# Shaping a nanobody against bacterial glutaredoxin

The starting design is a 124-residue nanobody that rests all three of its binding loops (CDR1, CDR2 and CDR3), plus part of its framework, against a bacterial glutaredoxin.

Target sequence: MLFMKGTPDMPRCGFSAQTVACLRDAGAEFGAMDILPDPRIRQTLSAHSGWPTIPQLFIDGQLVGGCDIVTELHESGQLRELVKAAA

Starting nanobody: QVQLQESGGGLEQAGDSLRLSCAASGLTSGITEDGWFRQAPGKEREFVAYISARSGNTYYTNSVKGRFTISRDNAKNTVYLQMNSLKPEDTAVYYCARQILTVTGRSFERNIYWGQGTQVTVSS

Co-folded model of the target and the binder:
């Protein structure tokens, strides 16, 4: 599950767009939620995660990280393995 | 295991500058992001800034943009917060934090480590 600004087909920020690109390159099937229409979603995510950045990727209900973490996982080949376990 | 120790806090006047340090010790394996948080009396801890260890990307809360700069010295395993143009509302205990994501095969674990805090007081 990816919490992001905008949608996968119309991302509203560069960090969200980069994260979507990494997930698609890794062959992930993922749900997405645009946090912009409801500011309470971002507030809830920040309280839960302790880390207030957007986007945030969750796998099996656990926070993996935002754009920089997802990008680093993708560049190392680890993102591909993580998304296979979730599929 | 990771231990974090903040230093550099003190009493300053509005408009002054102060540099906080966060020295990390212990071996780490995984993807690391470092940050600074602060907690004013009677308020909840709030995010100030973060830096990615590998990419160097930074992010700041709106109230400190243009005044605070987070940086990292990888050789010293130390994270800094340069605070310029200090205001009384910056008065708080400042905490450094380190998030580490460890990946083993198809599993992952995310841990956050916190320092004990350093007091920054800004008088008008």
């Amino acid at each position: 599950m990816l919490f992001m600004k905008g949608t996968p087909d119309m991302p509203r920020c560069g960090f969200s767009a980069q994260t979507v690109a990494c997930l698609r390159d890794a062959g992930a099937e993922f749900g997405a939620m645009d946090i912009l229409p409801d500011p309470r979603i971002r507030q809830t995510l920040s309280a839960h995660s302790g880390w207030p950045t957007i986007p945030q990727l969750f796998i099996d209900g656990q926070l993996v990280g935002g754009c920089d973490i997802v990008t680093e996982l993708h560049e190392s080949g680890q993102l591909r393995e993580l998304v296979k376990a979730a599929a | 295991q990771v231990q974090l120790q903040e230093s550099g806090g003190g009493l300053e006047q509005a408009g002054d500058s102060l540099r906080l340090s966060c020295a990390a010790s212990g071996l780490t394996s995984g993807i690391t992001e470092d940050g600074w948080f602060r907690q004013a009396p009677g308020k909840e801890r709030e995010f100030v800034a973060y830096i990615s260890a590998r990419s160097g990307n930074t992010y700041y809360t709106n109230s400190v943009k243009g005044r605070f700069t987070i940086s990292r010295d990888n050789a010293k395993n130390t994270v800094y917060l340069q605070m310029n143009s200090l205001k009384p509302e910056d008065t708080a205990v400042y905490y450094c934090a380190r998030q580490i994501l460890t990946v083993t095969g198809r599993s992952f674990e995310r841990n956050i480590y916190w320092g004990q805090g350093t007091q920054v007081t800004v008088s008008s």

All structures and outcomes here are computed from models of the interface, not measured. Numbering runs sequentially along each chain rather than by an antibody scheme, and residues belong to the nanobody unless marked as the target's.

Target W51 is surrounded by the nanobody's E33, F37, Y50 and Q99. CDR2 faces an acidic helix carrying target D68 and E72, while I31 of CDR1 leans on target I69, E72 and L73. CDR3 covers the target strand around V64 and reaches the target helix bearing E81 and L82.

Each variant is built on the reference, the best design so far, and compared with it. The starting design is the first reference.

## Around target W51 and the strand under CDR3

What does D34N+R110G do? D34 in CDR1 grazes target W51, while R110 in CDR3 lies against target L63 and hydrogen-bonds to the backbone of target S49.

Prediction: The variant is less likely to bind, by the model, and is dropped. It has no reliable pose, though stripping away the side chain at 110 plausibly costs contact with the strand.

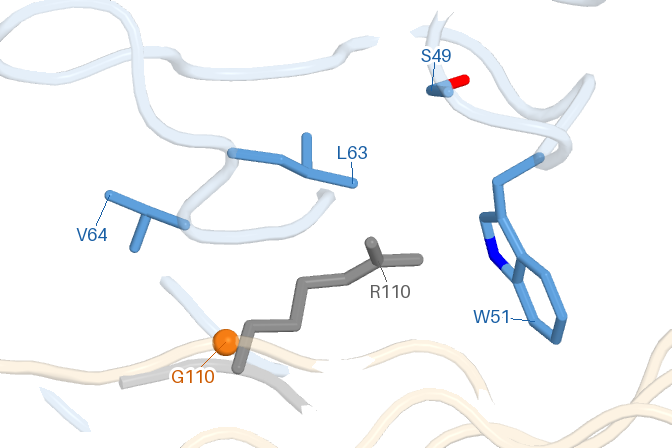
R110G beside target S49, W51, L63 and V64, with the old side chain gray, the new one orange and target residues blue. Only one of the repeated predictions is pictured each time, with dashes for its possible hydrogen bonds; the discussion ignores those that don't recur across predictions.

How does added bulk fare in G35M+R110W? G35 in CDR1 only brushes target W51, and R110 spans target S49 and L63.

Prediction: Predicted affinity is far lower, and the reference stands. The model cannot place this variant with confidence; either larger side chain might crowd the interface.

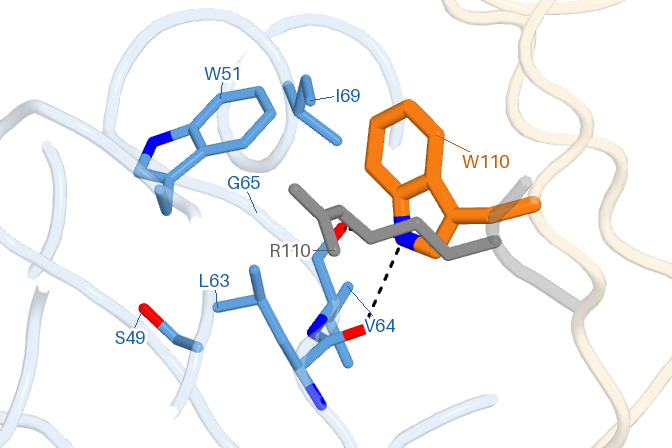
R110W with target S49, W51, L63, V64, G65 and I69.

What about D34R+S52Y? It reverses a charge at the fringe of target W51 and enlarges a CDR2 serine resting on target D68.

Prediction: The pair is predicted to be neutral and is not kept. R34 makes no lasting contact, and Y52 still rests on target D68, suggesting that the ring fits but adds little.

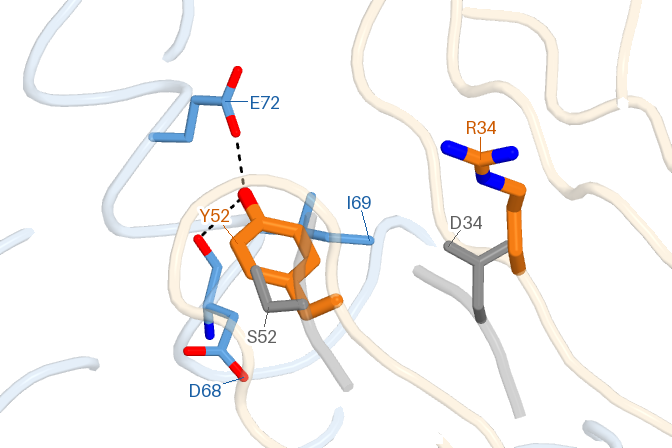
S52Y and D34R with target D68, I69 and E72.

What follows from S55T+F108N? S55 in CDR2 hydrogen-bonds to target D68, and F108 in CDR3 sits among target I59, Q62, V64 and L82.

Prediction: This variant is predicted to bind more weakly and is set aside. Its pose is uncertain, but a small polar amide is probably a poor match for the mostly hydrophobic patch under F108.

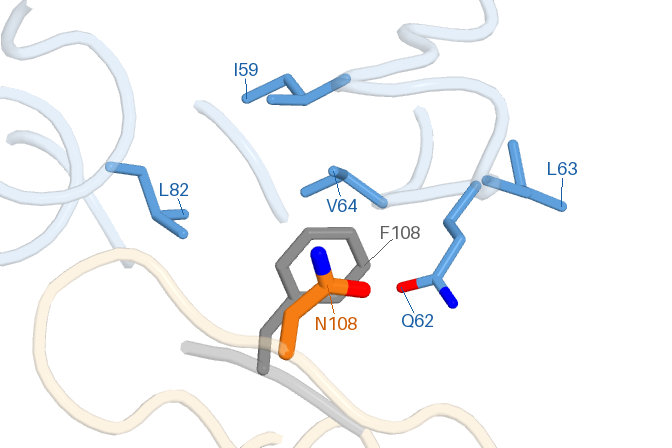
F108N with target I59, Q62, L63, V64 and L82.

Does Q99L+G105P matter? Within CDR3, Q99 lies against target W51, and G105 skims target E81 and L82.

Prediction: Predicted affinity is about the same, so the reference stays. L99 still meets target W51, now joined by the nanobody's A97 and I112, and P105 grazes target E81. Lost packing of L101 on target V64 and R106 on target E81 may offset those gains.

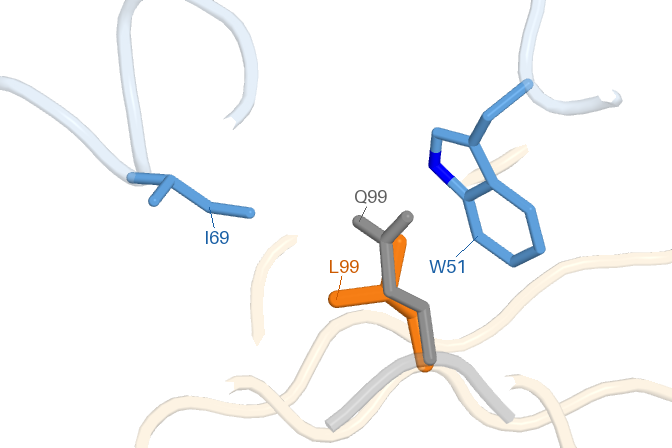
Q99L with target W51 and I69.

How does G35I+R110H compare? It puts a branched side chain on the glycine near target W51 and shortens the residue reaching target S49 and L63.

Prediction: The substitutions are predicted to be deleterious and are discarded. With no dependable pose, crowding at 35 cannot be told apart from lost reach at 110.

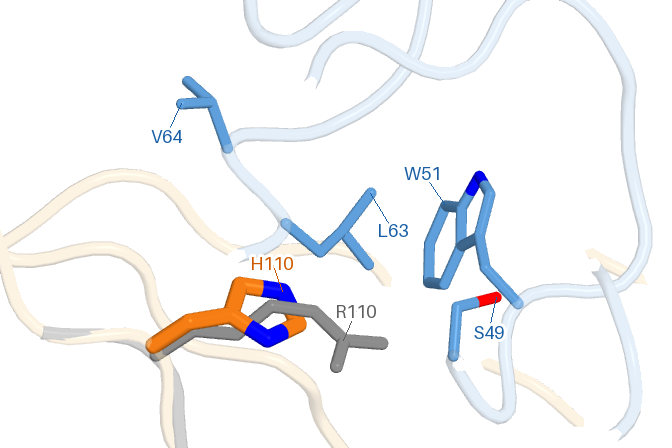
R110H with target S49, W51, L63 and V64.

What happens with R106Y+F108I? R106 in CDR3 forms a salt bridge with target E81 and touches target A85, while F108 covers the patch around target V64.

Prediction: The pair is predicted to diminish binding, leaving the reference in place. No clear pose emerges. Hydrophobicity alone may not suffice at 108, though the lost charge at 106 could also contribute.

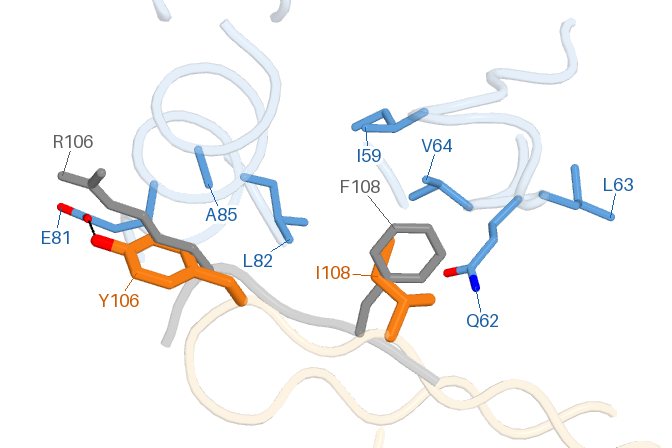
F108I and R106Y with target I59, Q62, L63, V64, E81, L82 and A85.

## The target's W51 loop and acidic helix

What does D34H+Y50R+Q99L do around target W51? D34 grazes that ring, Q99 lies against it, and Y50 in CDR2 contacts both it and target T53.

Prediction: The combination is predicted to boost binding and becomes the reference. R50 stays against target W51 and adds hydrogen bonds to target T53 and the backbone of target P52; S52 gains one to target D68. H34 remains marginal and L99 keeps the ring contact, so arginine's polar reach is a plausible contributor, although it is not isolated.

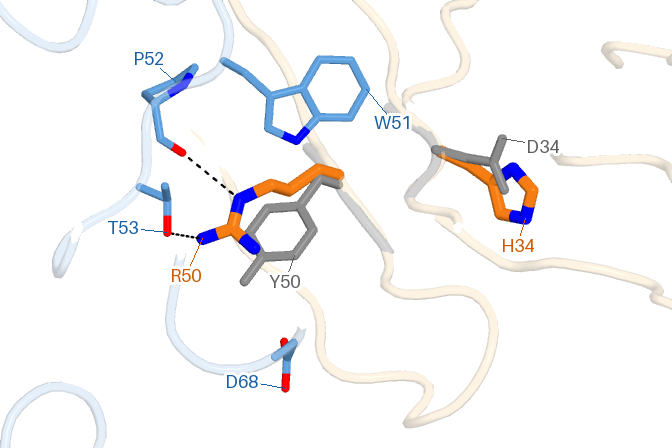
Y50R and D34H with target W51, P52, T53 and D68.

How does Y59T+R110Y fare? In this reference, Y59 of CDR2 only brushes target R42 and P52, and R110 rests on target L63.

Prediction: Predicted affinity is higher, and both substitutions carry forward. T59 meets target T53, while Y110 covers target L63 and V64 and hydrogen-bonds to the backbone of target S49. Tyrosine may suit this spot by pairing a flat ring with a polar tip. R50 also trades its backbone hydrogen bond for a salt bridge with target D68.

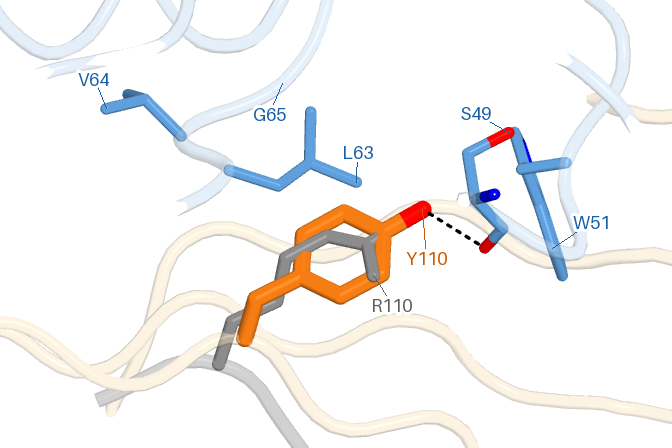
R110Y with target S49, W51, L63, V64 and G65.

What about I31Y+R54H+Y110W? I31 touches target I69, E72 and L73; R54 in CDR2 touches target E72 and pairs with target E75; Y110 links target S49 to the strand.

Prediction: The variant is far less likely to bind, by the model, and is dropped. It lacks a trustworthy pose. Both variants with W110 fare badly, hinting at excess bulk, but each carries other substitutions.

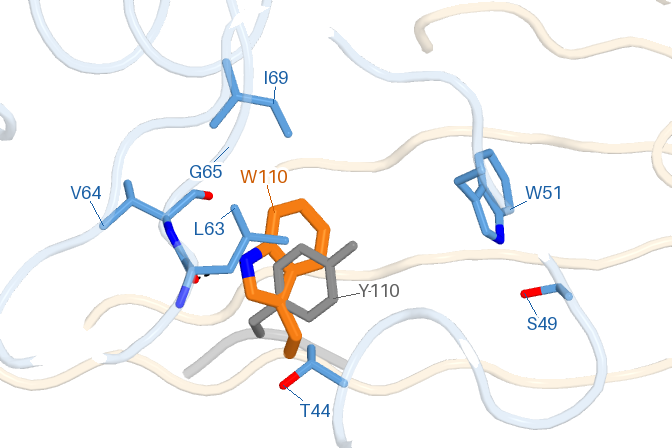
Y110W with target T44, S49, W51, L63, V64, G65 and I69.

How does CDR2 respond to S52K+N57Y+T59N? S52 and N57 both contact target D68, the asparagine with a hydrogen bond, and T59 sits on target T53.

Prediction: These substitutions are predicted to be strongly deleterious and are not kept. The pose is unresolved; larger side chains may disturb the close polar fit around target D68 despite lysine's complementary charge.

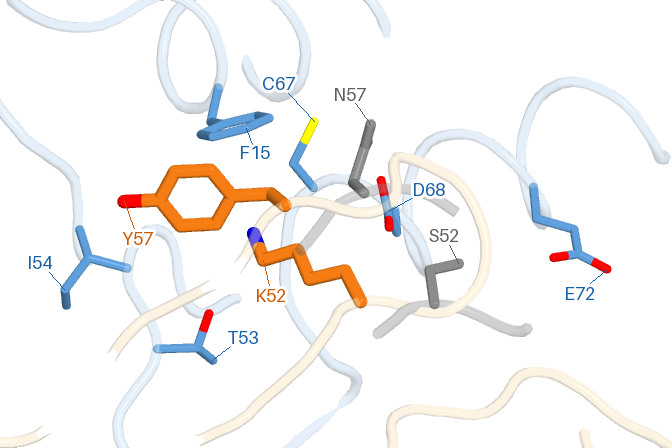
S52K and N57Y with target F15, T53, I54, C67, D68 and E72.

What comes of S55Y+R106L? S55 hydrogen-bonds to target D68, and R106 makes a salt bridge with target E81 while touching target A85.

Prediction: The variant is predicted to bind more tightly and becomes the reference. Y55 lies along target D68, T71, E72 and E75, hydrogen-bonding to target E75 and the backbone of target E72. L106 rests on target E81 and A85, and S52 regains its hydrogen bond to target D68. Broader coverage of the helix may outweigh the lost salt bridge.

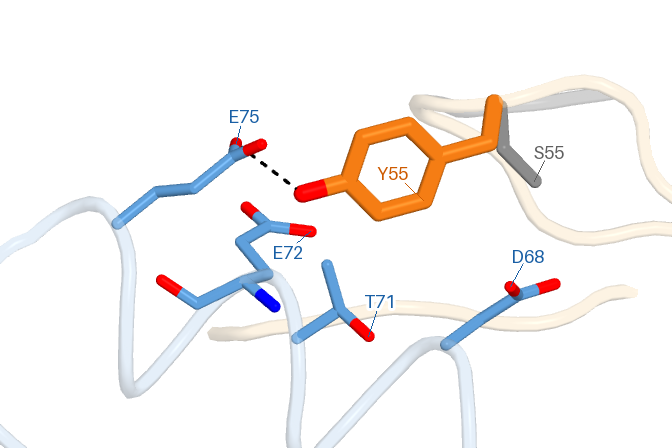
S55Y with target D68, T71, E72 and E75.

## Across the hydrophobic patch and the helical face

What does F108G+Y110M do? It replaces the ring on target I59, Q62, V64 and L82, along with the ring spanning target S49, L63 and V64.

Prediction: Predicted affinity is much lower, and the reference holds. G108 scarcely reaches target Q62 and L82. M110 keeps the strand contacts but loses the hydrogen bond, so lost packing and lost bonding probably both count.

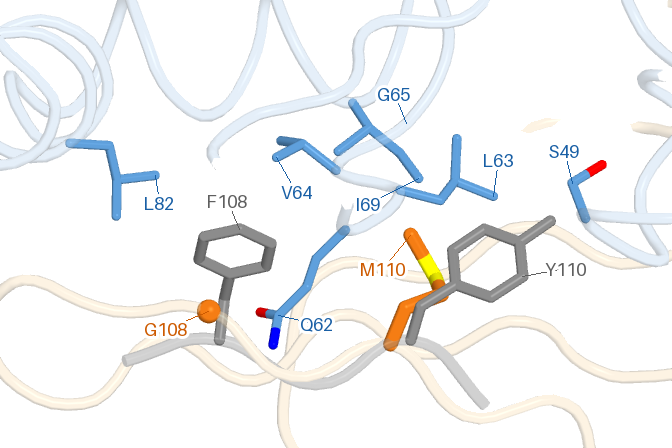
Y110M and F108G with target S49, Q62, L63, V64, G65, I69 and L82.

How does R50T+V103I compare? R50 touches target W51 and T53 and pairs with target D68, while V103 in CDR3 meets target Q78.

Prediction: The pair is predicted to diminish binding sharply and is discarded. No pose is convincing, but threonine lacks arginine's length and charge, which could leave target D68 without its salt bridge.

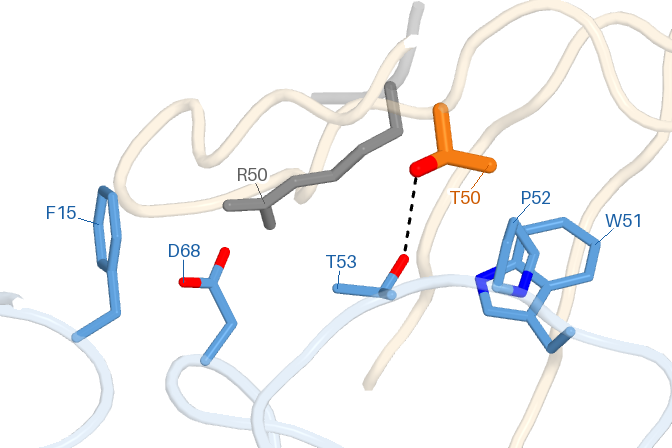
R50T with target F15, W51, P52, T53 and D68.

What happens with E33L+Y55T? E33 in CDR1 hydrogen-bonds to target W51 but sits near the like charge of target D68; Y55 stretches along the acidic helix.

Prediction: This variant is predicted to bind far more weakly and is dropped. L33 touches target W51, D68 and I69 without the hydrogen bond, and T55 only grazes target E72. Any relief of charge repulsion seems too small to repay these losses.

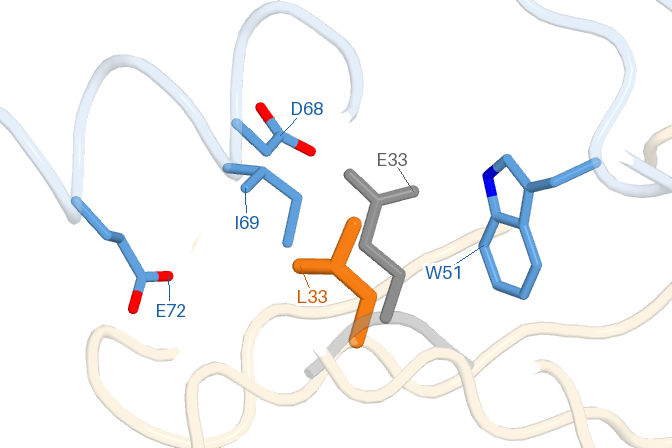
E33L with target W51, D68, I69 and E72.

What do the polar replacements in R54S+L106Q+Y110S bring? R54 contacts target E72 and E75, L106 rests on target E81 and A85, and Y110 spans target S49, L63 and V64.

Prediction: By the model, binding is much less likely, so the reference stays. S54 hydrogen-bonds to target E72, Q106 to target E81, and S110 to the backbone of target L63. Such bonds compete with water and apparently cannot replace the salt bridge and aromatic packing.

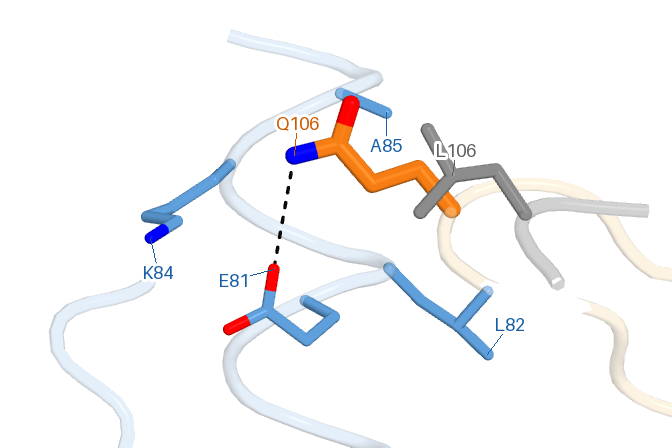
L106Q with target E81, L82, K84 and A85.

How does G35F+F108G fare? It adds a ring at the glycine brushing target W51 and removes one from the patch around target V64 and L82.

Prediction: The exchange is predicted to be highly deleterious and is not kept. The pose is uncertain, but every variant that enlarges G35 or replaces F108 loses ground, so either could be responsible.

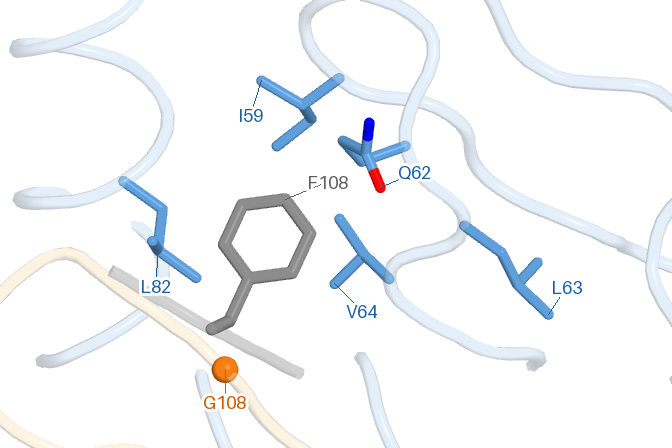
F108G with target I59, Q62, L63, V64 and L82.

What about Y55K+N57H? Y55 runs from target D68 to E75, and N57 touches target F15 and hydrogen-bonds to target D68.

Prediction: The pair is predicted to be neutral, and the reference is retained. H57 preserves asparagine's contacts. K55 touches target D68 and forms a salt bridge with target E75 as R54 loses its own, which looks like an exchange of partners with no net gain.

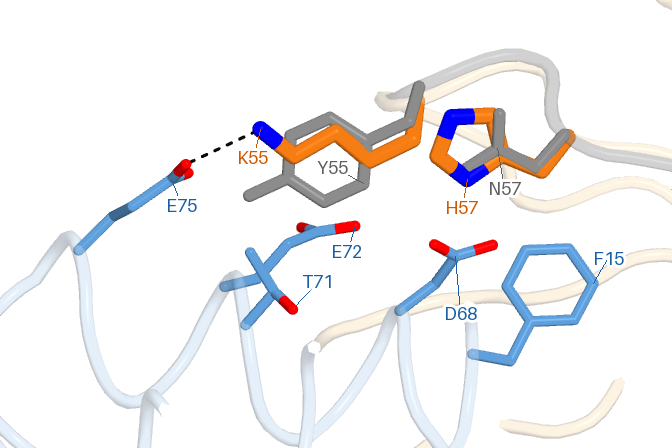
Y55K and N57H with target F15, D68, T71, E72 and E75.

What does moving a positive charge with S52R+R54H do? S52 hydrogen-bonds to target D68, and R54 rests on target E72 while pairing with target E75.

Prediction: Predicted affinity is far lower, and the variant is set aside without a reliable pose. As with S52K, the result suggests that a positive charge must be well placed to help, although neither substitution is tested alone.

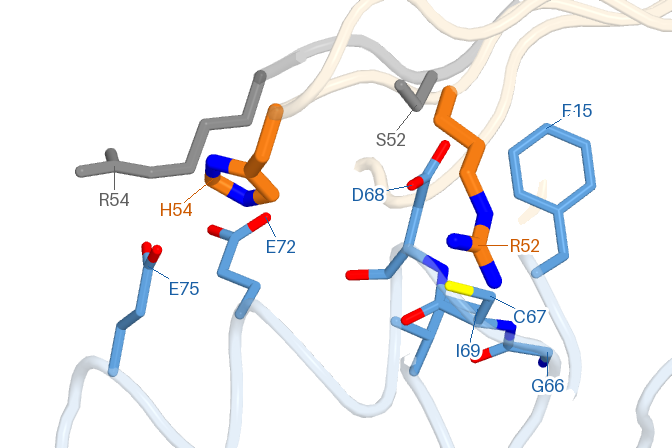
S52R and R54H laid onto the reference pose, with target F15, G66, C67, D68, I69, E72 and E75.

## The whole interface

The best design overall carries D34H+Y50R+S55Y+Y59T+Q99L+R106L+R110Y. Its predicted affinity is far higher than the starting design's, and its interface is modelled with confidence.

Final nanobody: QVQLQESGGGLEQAGDSLRLSCAASGLTSGITEHGWFRQAPGKEREFVARISARYGNTTYTNSVKGRFTISRDNAKNTVYLQMNSLKPEDTAVYYCARLILTVTGLSFEYNIYWGQGTQVTVSS

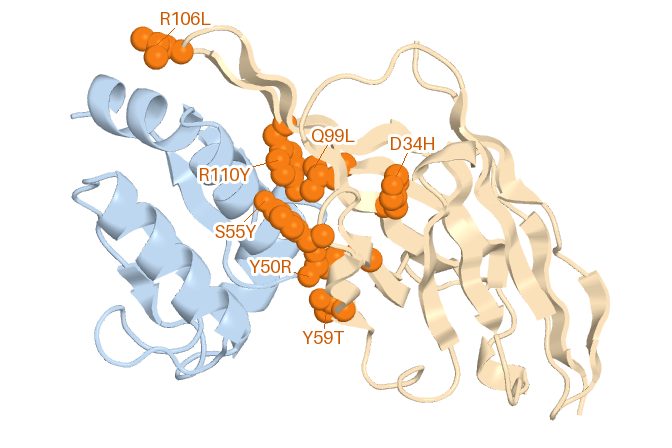
The final complex, with the target pale blue, the nanobody pale orange and side chains that differ from the start as orange spheres.

The predictions favor hydrophobic cover over the target's strand: phenylalanine at 108, leucine at 101, and tyrosine at 110, which also bonds to the backbone of target S49. Around target W51, they favor a nonpolar lining from F37, A97, L99 and I112, with E33 supplying a hydrogen bond.

Along the acidic helix, they favor well-placed charges and polar groups. R50 pairs with target D68 and R54 with target E75, while S52 and N57 hydrogen-bond to target D68. Position 55 appears to suit a long side chain with a polar end, such as tyrosine or lysine.

The predictions disfavor variants that enlarge G35, replace F108, shorten R50, or put a positive charge at 52, threonine at 55, or tryptophan or a very small residue at 110. Because every variant combines substitutions, these preferences remain inferences. Together they suggest preserving broad packing and existing polar partners before adding new hydrogen bonds or charges.